# Side-chain substitutions in a minibinder against a bacterial RNA polymerase sigma factor

The target was a bacterial RNA polymerase sigma factor.

Target sequence: MVDGEEKILTLAIRGKASAFGSLYDHYQPRIYRFVAIKVGRREEAEDLTHQVFLNAWQNIGNYKDLGHPFSSWLYKIARNQIADYYRARRETASIDNIDPEYFAAPASVHLDLSMKMEFEHVRNAIQKLKPEYQDVIIMRFIDDIPIKEVADSLDKSEGAVKLLQHRAIKELRDILSRNNNHGPYQNS

Starting binder sequence: MNFISREYLLLALVYRPLISASGGEKSAEFRREFERAMSRLRGLGYTTEEIEELLRELEEENR

Predicted complex (target, then binder):
């Protein structure tokens, strides 16, 4: 949460572009990481992230803090944009006879320095998870979001999020157990 | 910068049970990954005790 966020948010709701710019600067890295891991391609992740914030700016007059953080609202927009992205890909892939999972291929995108090579094998496993498991793992461990905020973002109870986290971690372990390629650069 | 510690915590959480659930070279590989994550966390200033407490809390969240 940005310092003085309530005041900045009030100004942005009233249409002050510089106030929204401050919210963008604070939240864009978190939203970008979330999008980039889920879509796997750098240029598309950048485009979708910009679309999230354009959508947020266009609709911020309708935002109401009913006990839900502004960040939770941004993640809801991001999840919707990603779902629409894959829906469009499936329609295009069906027309072109291209497997929809081809467009959701493992991360070939170069994420910034915060996404190191040591994490590469687990990141690839995250991309094999179903969307709900991805949401929880990325929010909790990549974006460092408290369980209560994740619950708000996903419209779930905290207990349901804890269960999803447990299942997601178990599935990550299963994927890594079956795949022996988790440390390829040091095994000679 | 802050995201690095959570990523390494995830790595430790994921790999630790795989060590005992696997045998031979697989177990050794998982141990190396786990120890690498622990070393990174200690390099960020966490004590082993602090890391173990964080891992315990995450495991208990899953109950």
């Amino acid at each position: 949460m940005v310092d003085g966020e309530e005041k900045i948010l009030t100004l942005a709701i009233r249409g002050k572009a510089s106030a929204f710019g401050s919210l963008y600067d604070h939240y864009q890295p978190r939203i970008y990481r979330f999008v980039a891991i889920k879509v796997g391609r750098r240029e598309e992740a950048e485009d979708l992230t910009h679309q999230v914030f354009l959508n947020a700016w266009q609709n911020i007059g309708n935002y109401k803090d009913l006990g839900h953080p502004f960040s939770s609202w941004l993640y809801k927009i991001a999840r919707n944009q990603i779902a629409d992205y894959y829906r469009a890909r499936r329609e295009t892939a069906s027309i072109d006879n291209i497997d929809p999972e081809y467009f959701a291929a493992p991360a070939s995108v170069h994420l910034d320095l915060s996404m190191k090579m040591e994490f590469e094998h687990v990141r690839n496993a995250i991309q094999k998870l179903k969307p709900e498991y991805q949401d929880v793992i990325i929010m909790r461990f990549i974006d460092d979001i408290p369980i209560k905020e994740v619950a708000d973002s996903l419209d779930k109870s905290e207990g349901a999020v804890k269960l999803l986290q447990h299942r997601a971690i178990k599935e990550l372990r299963d994927i890594l157990s079956r795949n022996n390629n988790h440390g390829p650069y040091q095994n000679s | 910068m802050n995201f690095i510690s959570r990523e390494y915590l995830l790595l430790a959480l994921v790999y630790r049970p795989l060590i005992s659930a696997s045998g031979g070279e697989k177990s050794a590989e998982f141990r190396r990954e786990f120890e690498r994550a622990m070393s990174r966390l200690r390099g960020l200033g966490y004590t082993t005790e602090e890391i173990e407490e964080l891992l315990r809390e995450l495991e208990e969240e899953n109950r």

All structures and effects described here were computed rather than measured, and real binding may differ.

## Binder helices 1 and 2 at the target surface

The first step introduced Arg16→Leu and Lys26→Arg into the starting binder, the initial reference. Arg16 had no stable partner, while Lys26 rested against target Asn180. By the model's reckoning, the variant bound about as well as the reference, which was retained. Leu16 also lacked a partner, and Arg26 added hydrogen bonds to the target backbone at Ser177 and Asn180 without evident benefit.

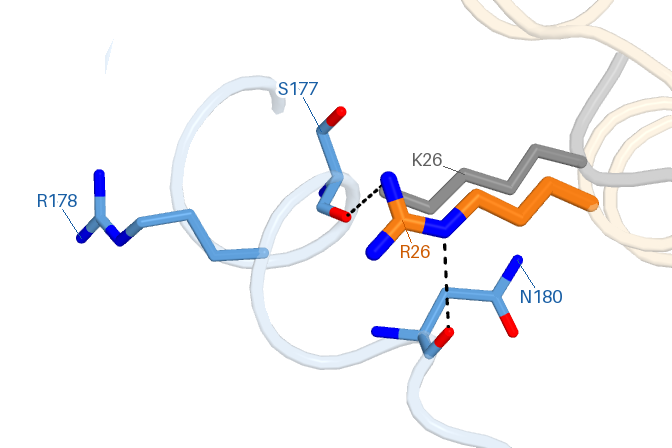
Lys26→Arg beside target Ser177 and Asn180, with the old side chain gray, the new one orange and target residues blue. The close-ups each come from a single predicted structure, whose polar contacts are dashed; the text follows the consensus of the predictions, so the two can differ.

Phe3→Asn and Glu29→Leu replaced residues lying against target Arg33 and His182, respectively. With both in the sequence, predicted affinity was essentially unchanged, and neither was kept. Asn3 still touched Arg33 and Leu29 met target Asn180, so these contacts apparently accepted quite different chemistries.

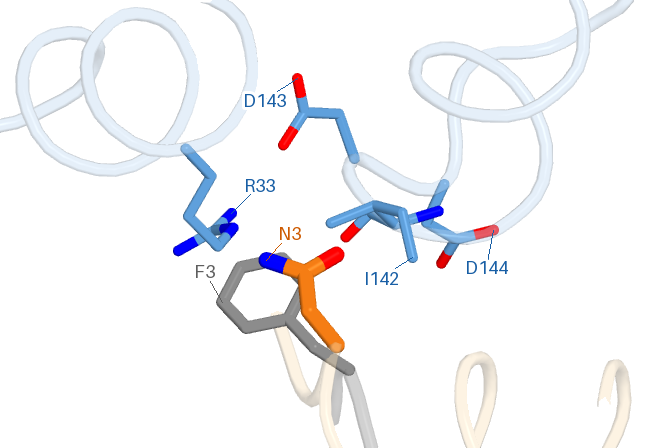
Phe3→Asn near target Arg33 and Ile142.

Leu13→Arg was paired with Phe30→Met. Leu13 packed against target Phe141 and Ile169, its backbone hydrogen-bonded to Arg173, whereas Phe30 only grazed target Leu176 and Ser177. Binding was predicted to be far weaker, and no reliable pose emerged. A positive charge on a hydrophobic patch beside Arg173 was a plausible cause, although Met30 may have contributed.

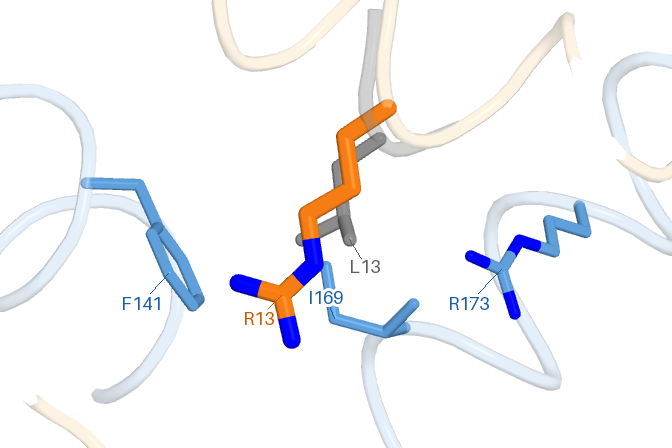
Leu13→Arg with target Phe141, Ile169 and Arg173.

Phe30→Val then altered that lightly contacting residue alone. The model rated the variant a weaker binder than the reference. Val30 made no lasting target contact, but so small a loss hardly explained the result; the ring may have supported the binder's own fold.

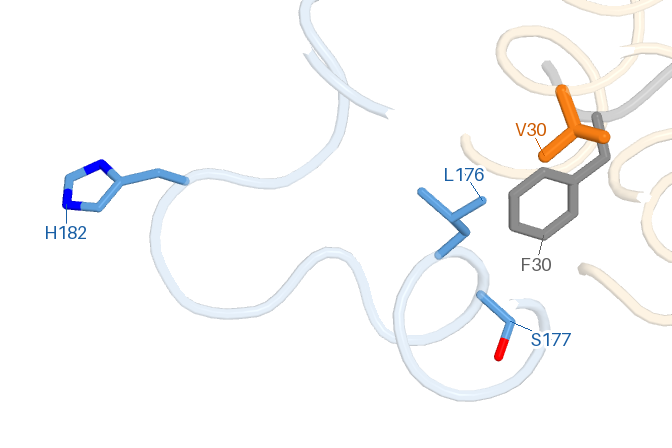
Phe30→Val near target Leu176 and Ser177.

Leu11→Thr and Tyr15→Arg changed neighboring helical turns, where Leu11 touched target Phe119 and Val122, and Tyr15 touched Val122 and Leu176. Once they were introduced, expected affinity fell and the binder could not be placed with confidence. A small polar residue and a charged one probably suited this nonpolar surface poorly, though their effects were inseparable.

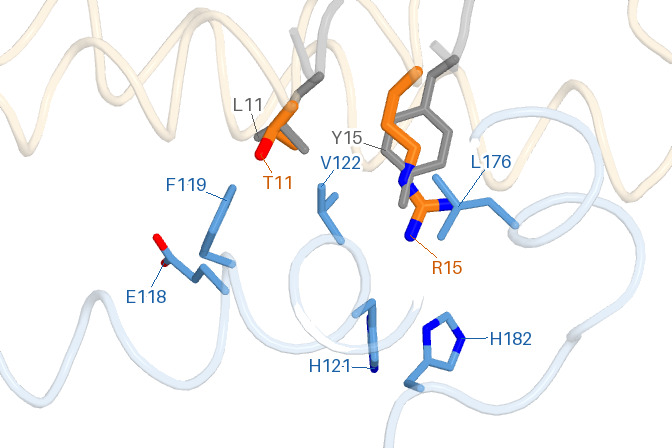
Leu11→Thr and Tyr15→Arg with target Phe119, Val122 and Leu176.

The next step combined Leu10→Ile, at a contact with target Phe119 and Phe141, with Lys26→Ser, beside target Asn180. The prediction was of greatly weakened binding, without a trustworthy pose. Isoleucine branches nearer the backbone than leucine and may have fitted badly, but serine could also have destabilized helix 2. The starting design remained the reference.

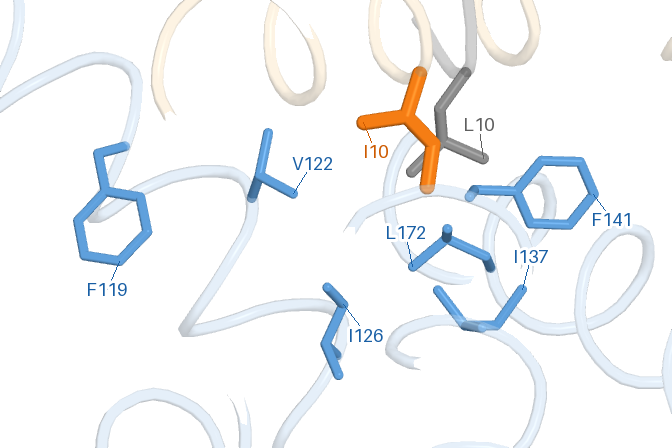
Leu10→Ile among target Phe119, Val122 and Phe141.

## The region around target Arg173 and Gln165

Val14→Ala shortened a residue that packed against target Arg173 and hydrogen-bonded to it through the backbone. In the model, this variant was the stronger binder, and it became the reference. Ala14 kept only the hydrogen bond, yet binder Ile4 reached target Phe119, Leu10 reached Leu172, and Tyr15 bonded to His121, while some other contacts lapsed. The smaller, helix-favoring residue probably let helix 1 settle more comfortably.

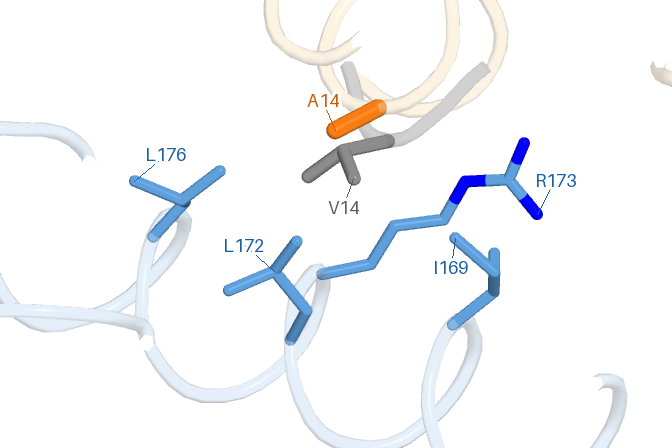
Val14→Ala with target Leu172, Arg173 and Leu176.

Ala14→Val reversed that substitution alongside Leu18→Thr, where the leucine now lay against target Ser177. With the pair in place, computed affinity was much lower, and Ala14 and Leu18 stayed. Val14 pressed on target Leu172, Arg173 and Leu176, Thr18 scarcely reached Arg173, and the new contacts of binder Leu10 and Tyr15 disappeared. This was consistent with crowding at position 14, perhaps compounded by threonine's low helical propensity.

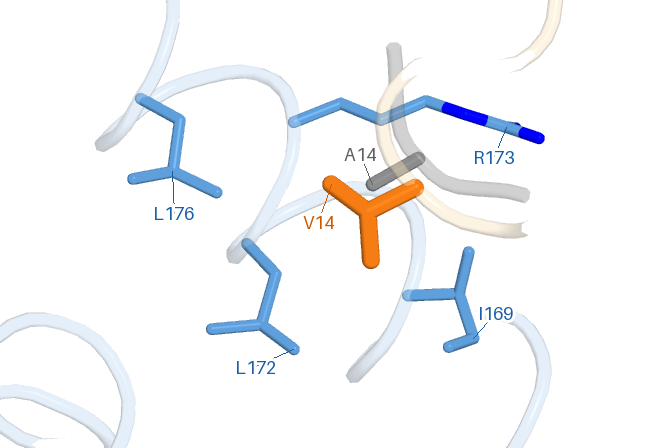
Ala14→Val facing target Leu172, Arg173 and Leu176.

Leu13→Phe was made together with Glu61→Asp in helix 3. In the reference, the Leu13 side chain touched target Phe141, and Glu61 formed a salt bridge with target Arg140. Predicted binding improved, and both substitutions were carried forward. Phe13 spanned Phe141 and Ile169, while Asp61 preserved the salt bridge and added a hydrogen bond to target Gln165. Either could have accounted for the gain.

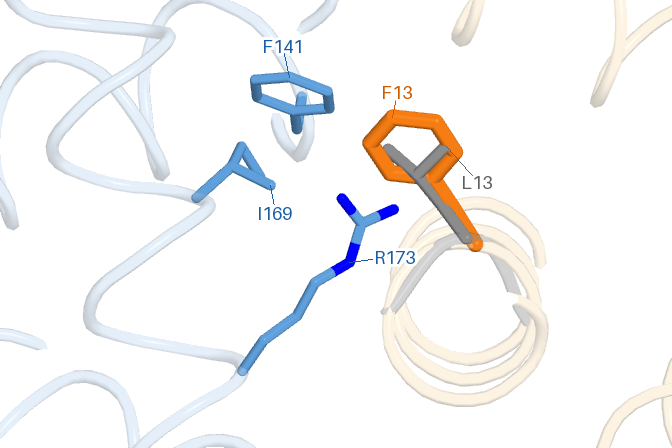
Leu13→Phe beside target Phe141, Ile169 and Arg173.

Asp61→Gly removed the side chain that engaged target Arg140 and Gln165. As modelled, the variant bound about as well as the reference, which kept its aspartate. Gly61 merely brushed the target, suggesting that these polar bonds mattered little and that Phe13 had supplied the preceding gain.

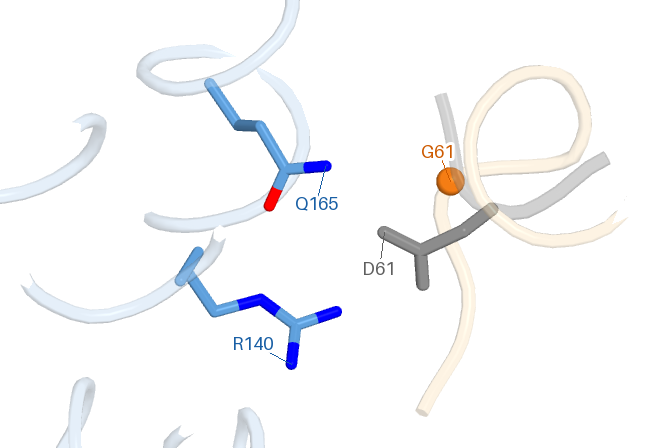
Asp61→Gly near target Arg140 and Gln165.

Ala14→Arg and Arg40→Glu came next. Ala14 held its backbone bond to target Arg173, while Arg40 bonded to target Ser114 and formed a salt bridge with Glu118. After these substitutions, predicted affinity dropped steeply and the pose was uncertain. Both plausibly introduced repulsion, Arg14 with Arg173 and Glu40 with Glu118, and Arg14 added bulk where even valine had been disfavored.

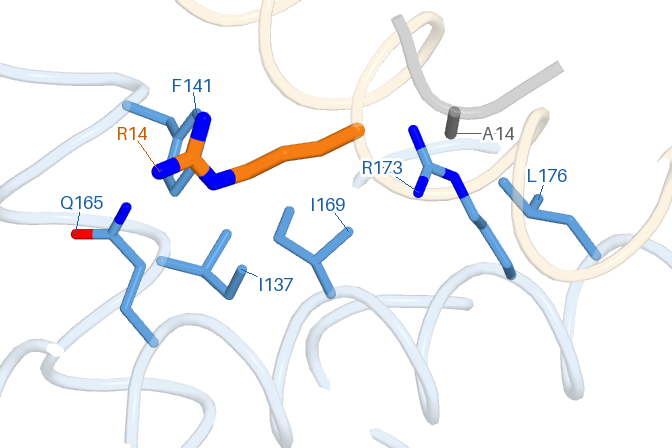
Ala14→Arg, superimposed on the earlier design's pose, with target Ile169, Arg173 and Leu176.

Arg36→Trp and Asn62→Leu exchanged polar residues for hydrophobic ones. Arg36 had a salt bridge to target Glu118 and a hydrogen bond to the Gln186 backbone; Asn62 bonded to target Gln165 and touched Ile169. The computed result was weaker binding, and the pair was discarded. Trp36 packed against Glu118, and Leu62 against target Gln165, His166 and Ile169, but this packing apparently could not replace the lost polar interactions.

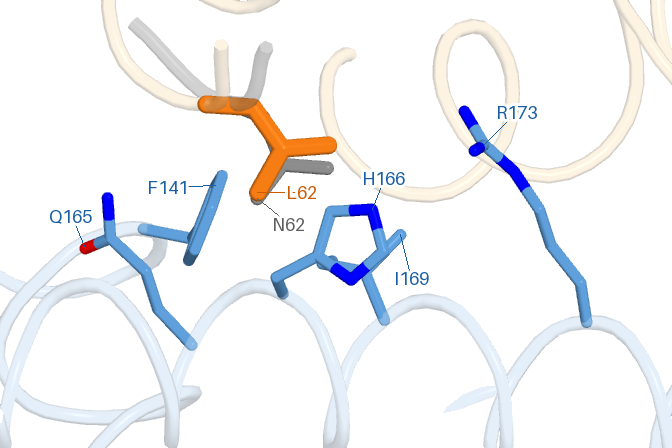
Asn62→Leu with target Gln165, His166 and Ile169.

Phe13→Leu removed the ring spanning target Phe141 and Ile169, while Glu29→Asp shortened a residue touching target Asn180. The model judged the variant a poorer binder than the reference, which stood. Leu13 no longer reached Ile169, and Asp29 had no stable partner. Since position 29 had tolerated leucine, the missing ring was the likelier cause, although this was not isolated.

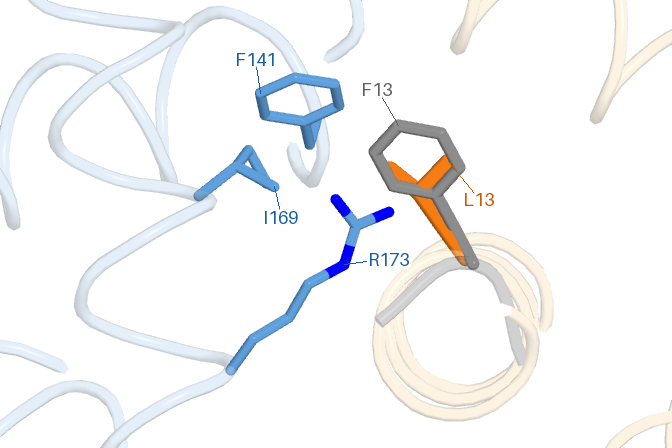
Phe13→Leu with target Phe141, Ile169 and Arg173.

## The region around target Phe119 and Phe141

Phe3→Trp and Leu58→Arg altered contacts with target Arg33 and Phe141, respectively. Once both were present, predicted affinity rose, and the variant became the reference. Trp3 extended to target Phe119 while retaining Arg33, and Arg58 still lay against Phe141. Binder Arg6 lost its salt bridge to target Asp144 and moved near Asp143 and the like-charged Arg33. The broader indole ring may have helped, as might a cation beside Phe141, but neither was tested alone.

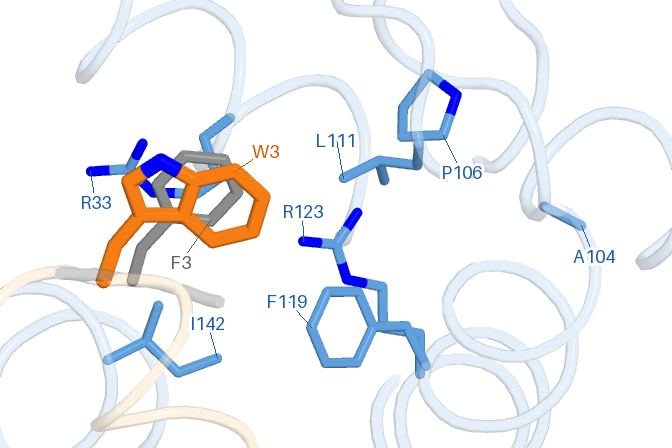
Phe3→Trp with target Arg33, Phe119 and Ile142.

Trp3→Arg replaced that indole against target Arg33 and Phe119, and Asn62→Phe replaced a residue bonded to target Gln165 and His166. Binding was predicted to weaken, so the reference was kept. Arg3 lost Phe119 and brought its charge close to Arg33. Phe62 touched target Arg140, Phe141, Gln165 and Ile169 but, like Leu62, gave up the asparagine's hydrogen bonding. Either change could have been responsible.

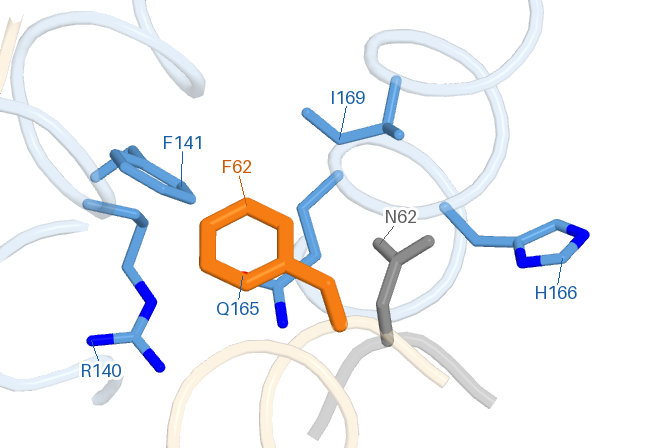
Asn62→Phe among target Arg140, Phe141, Gln165 and Ile169.

Tyr15→Met was combined with Arg58→Trp. Tyr15 hydrogen-bonded to target His121 and packed against it and Leu176, while Arg58 rested on target Phe141. By the model's estimate, the variant was a far weaker binder, with no dependable pose, and it was set aside. Methionine lacked tyrosine's ring and hydroxyl, and tryptophan may have been too bulky where flexible leucine and arginine had fitted.

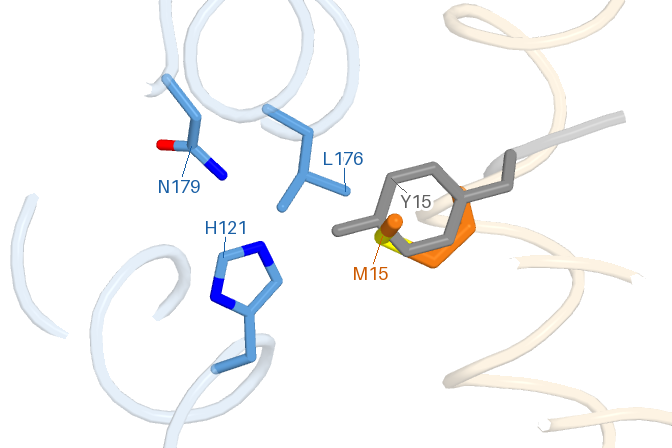
Tyr15→Met, superimposed on the earlier design's pose, near target His121 and Leu176.

Glu7→Ile and Leu18→Gln changed two residues of helix 1. Glu7 touched target Phe119 and Ile142 and formed a salt bridge with Arg123; Leu18 touched target Ser177. With these in the sequence, expected affinity stayed about level, and neither was adopted. Ile7 traded the salt bridge for packing on target Val122, and Gln18 bonded to the target backbone at Arg173, so gains and losses may have balanced.

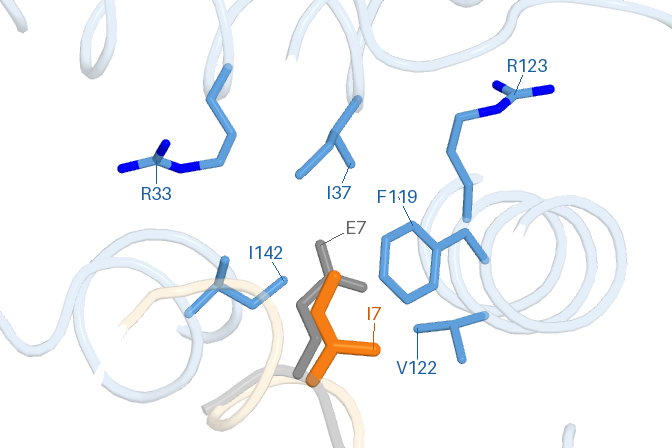
Glu7→Ile with target Phe119, Val122, Arg123 and Ile142.

## The interface as a whole

The best design carried Phe3→Trp, Leu13→Phe, Val14→Ala, Leu58→Arg and Glu61→Asp. Its interface was modelled with confidence, and it was predicted to bind far more strongly than the starting design.

Final binder sequence: MNWISREYLLLAFAYRPLISASGGEKSAEFRREFERAMSRLRGLGYTTEEIEELLREREEDNR

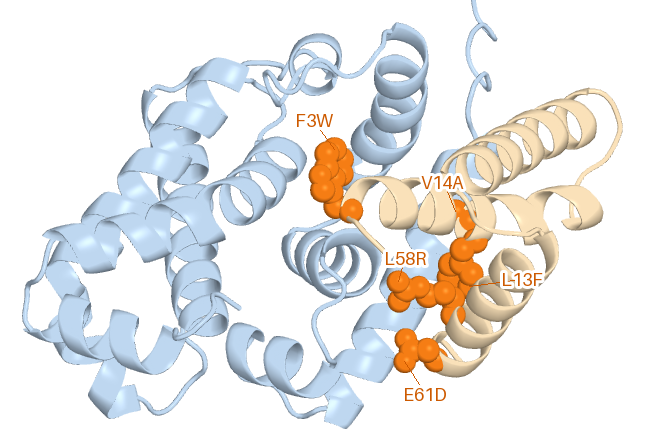
The final complex, with the target pale blue, the binder pale orange and side chains differing from the start as orange spheres.

The predictions favored an interface carried by helix 1. Position 14 preferred a small side chain beside target Arg173, while an aromatic ring at 13 covered target Phe141 and Ile169. The best design also placed leucines at 10 and 11 on the target's nonpolar surface, Tyr15 against target His121 and Leu176, and Trp3 against Phe119. Around this core, the predictions favored retaining binder Phe30, arginines at 36 and 40 opposite target Glu118, a flexible side chain at 58, and a hydrogen-bonding asparagine at 62. Position 61 was permissive, as 7 appeared to be.

Most of the cautions rested on paired substitutions. The predictions argued against bulk at 14, positive charge at 3, 13, 14 or 15, an acid facing target Glu118, hydrophobic residues at 62, and β-branched replacements for the leucines of helix 1.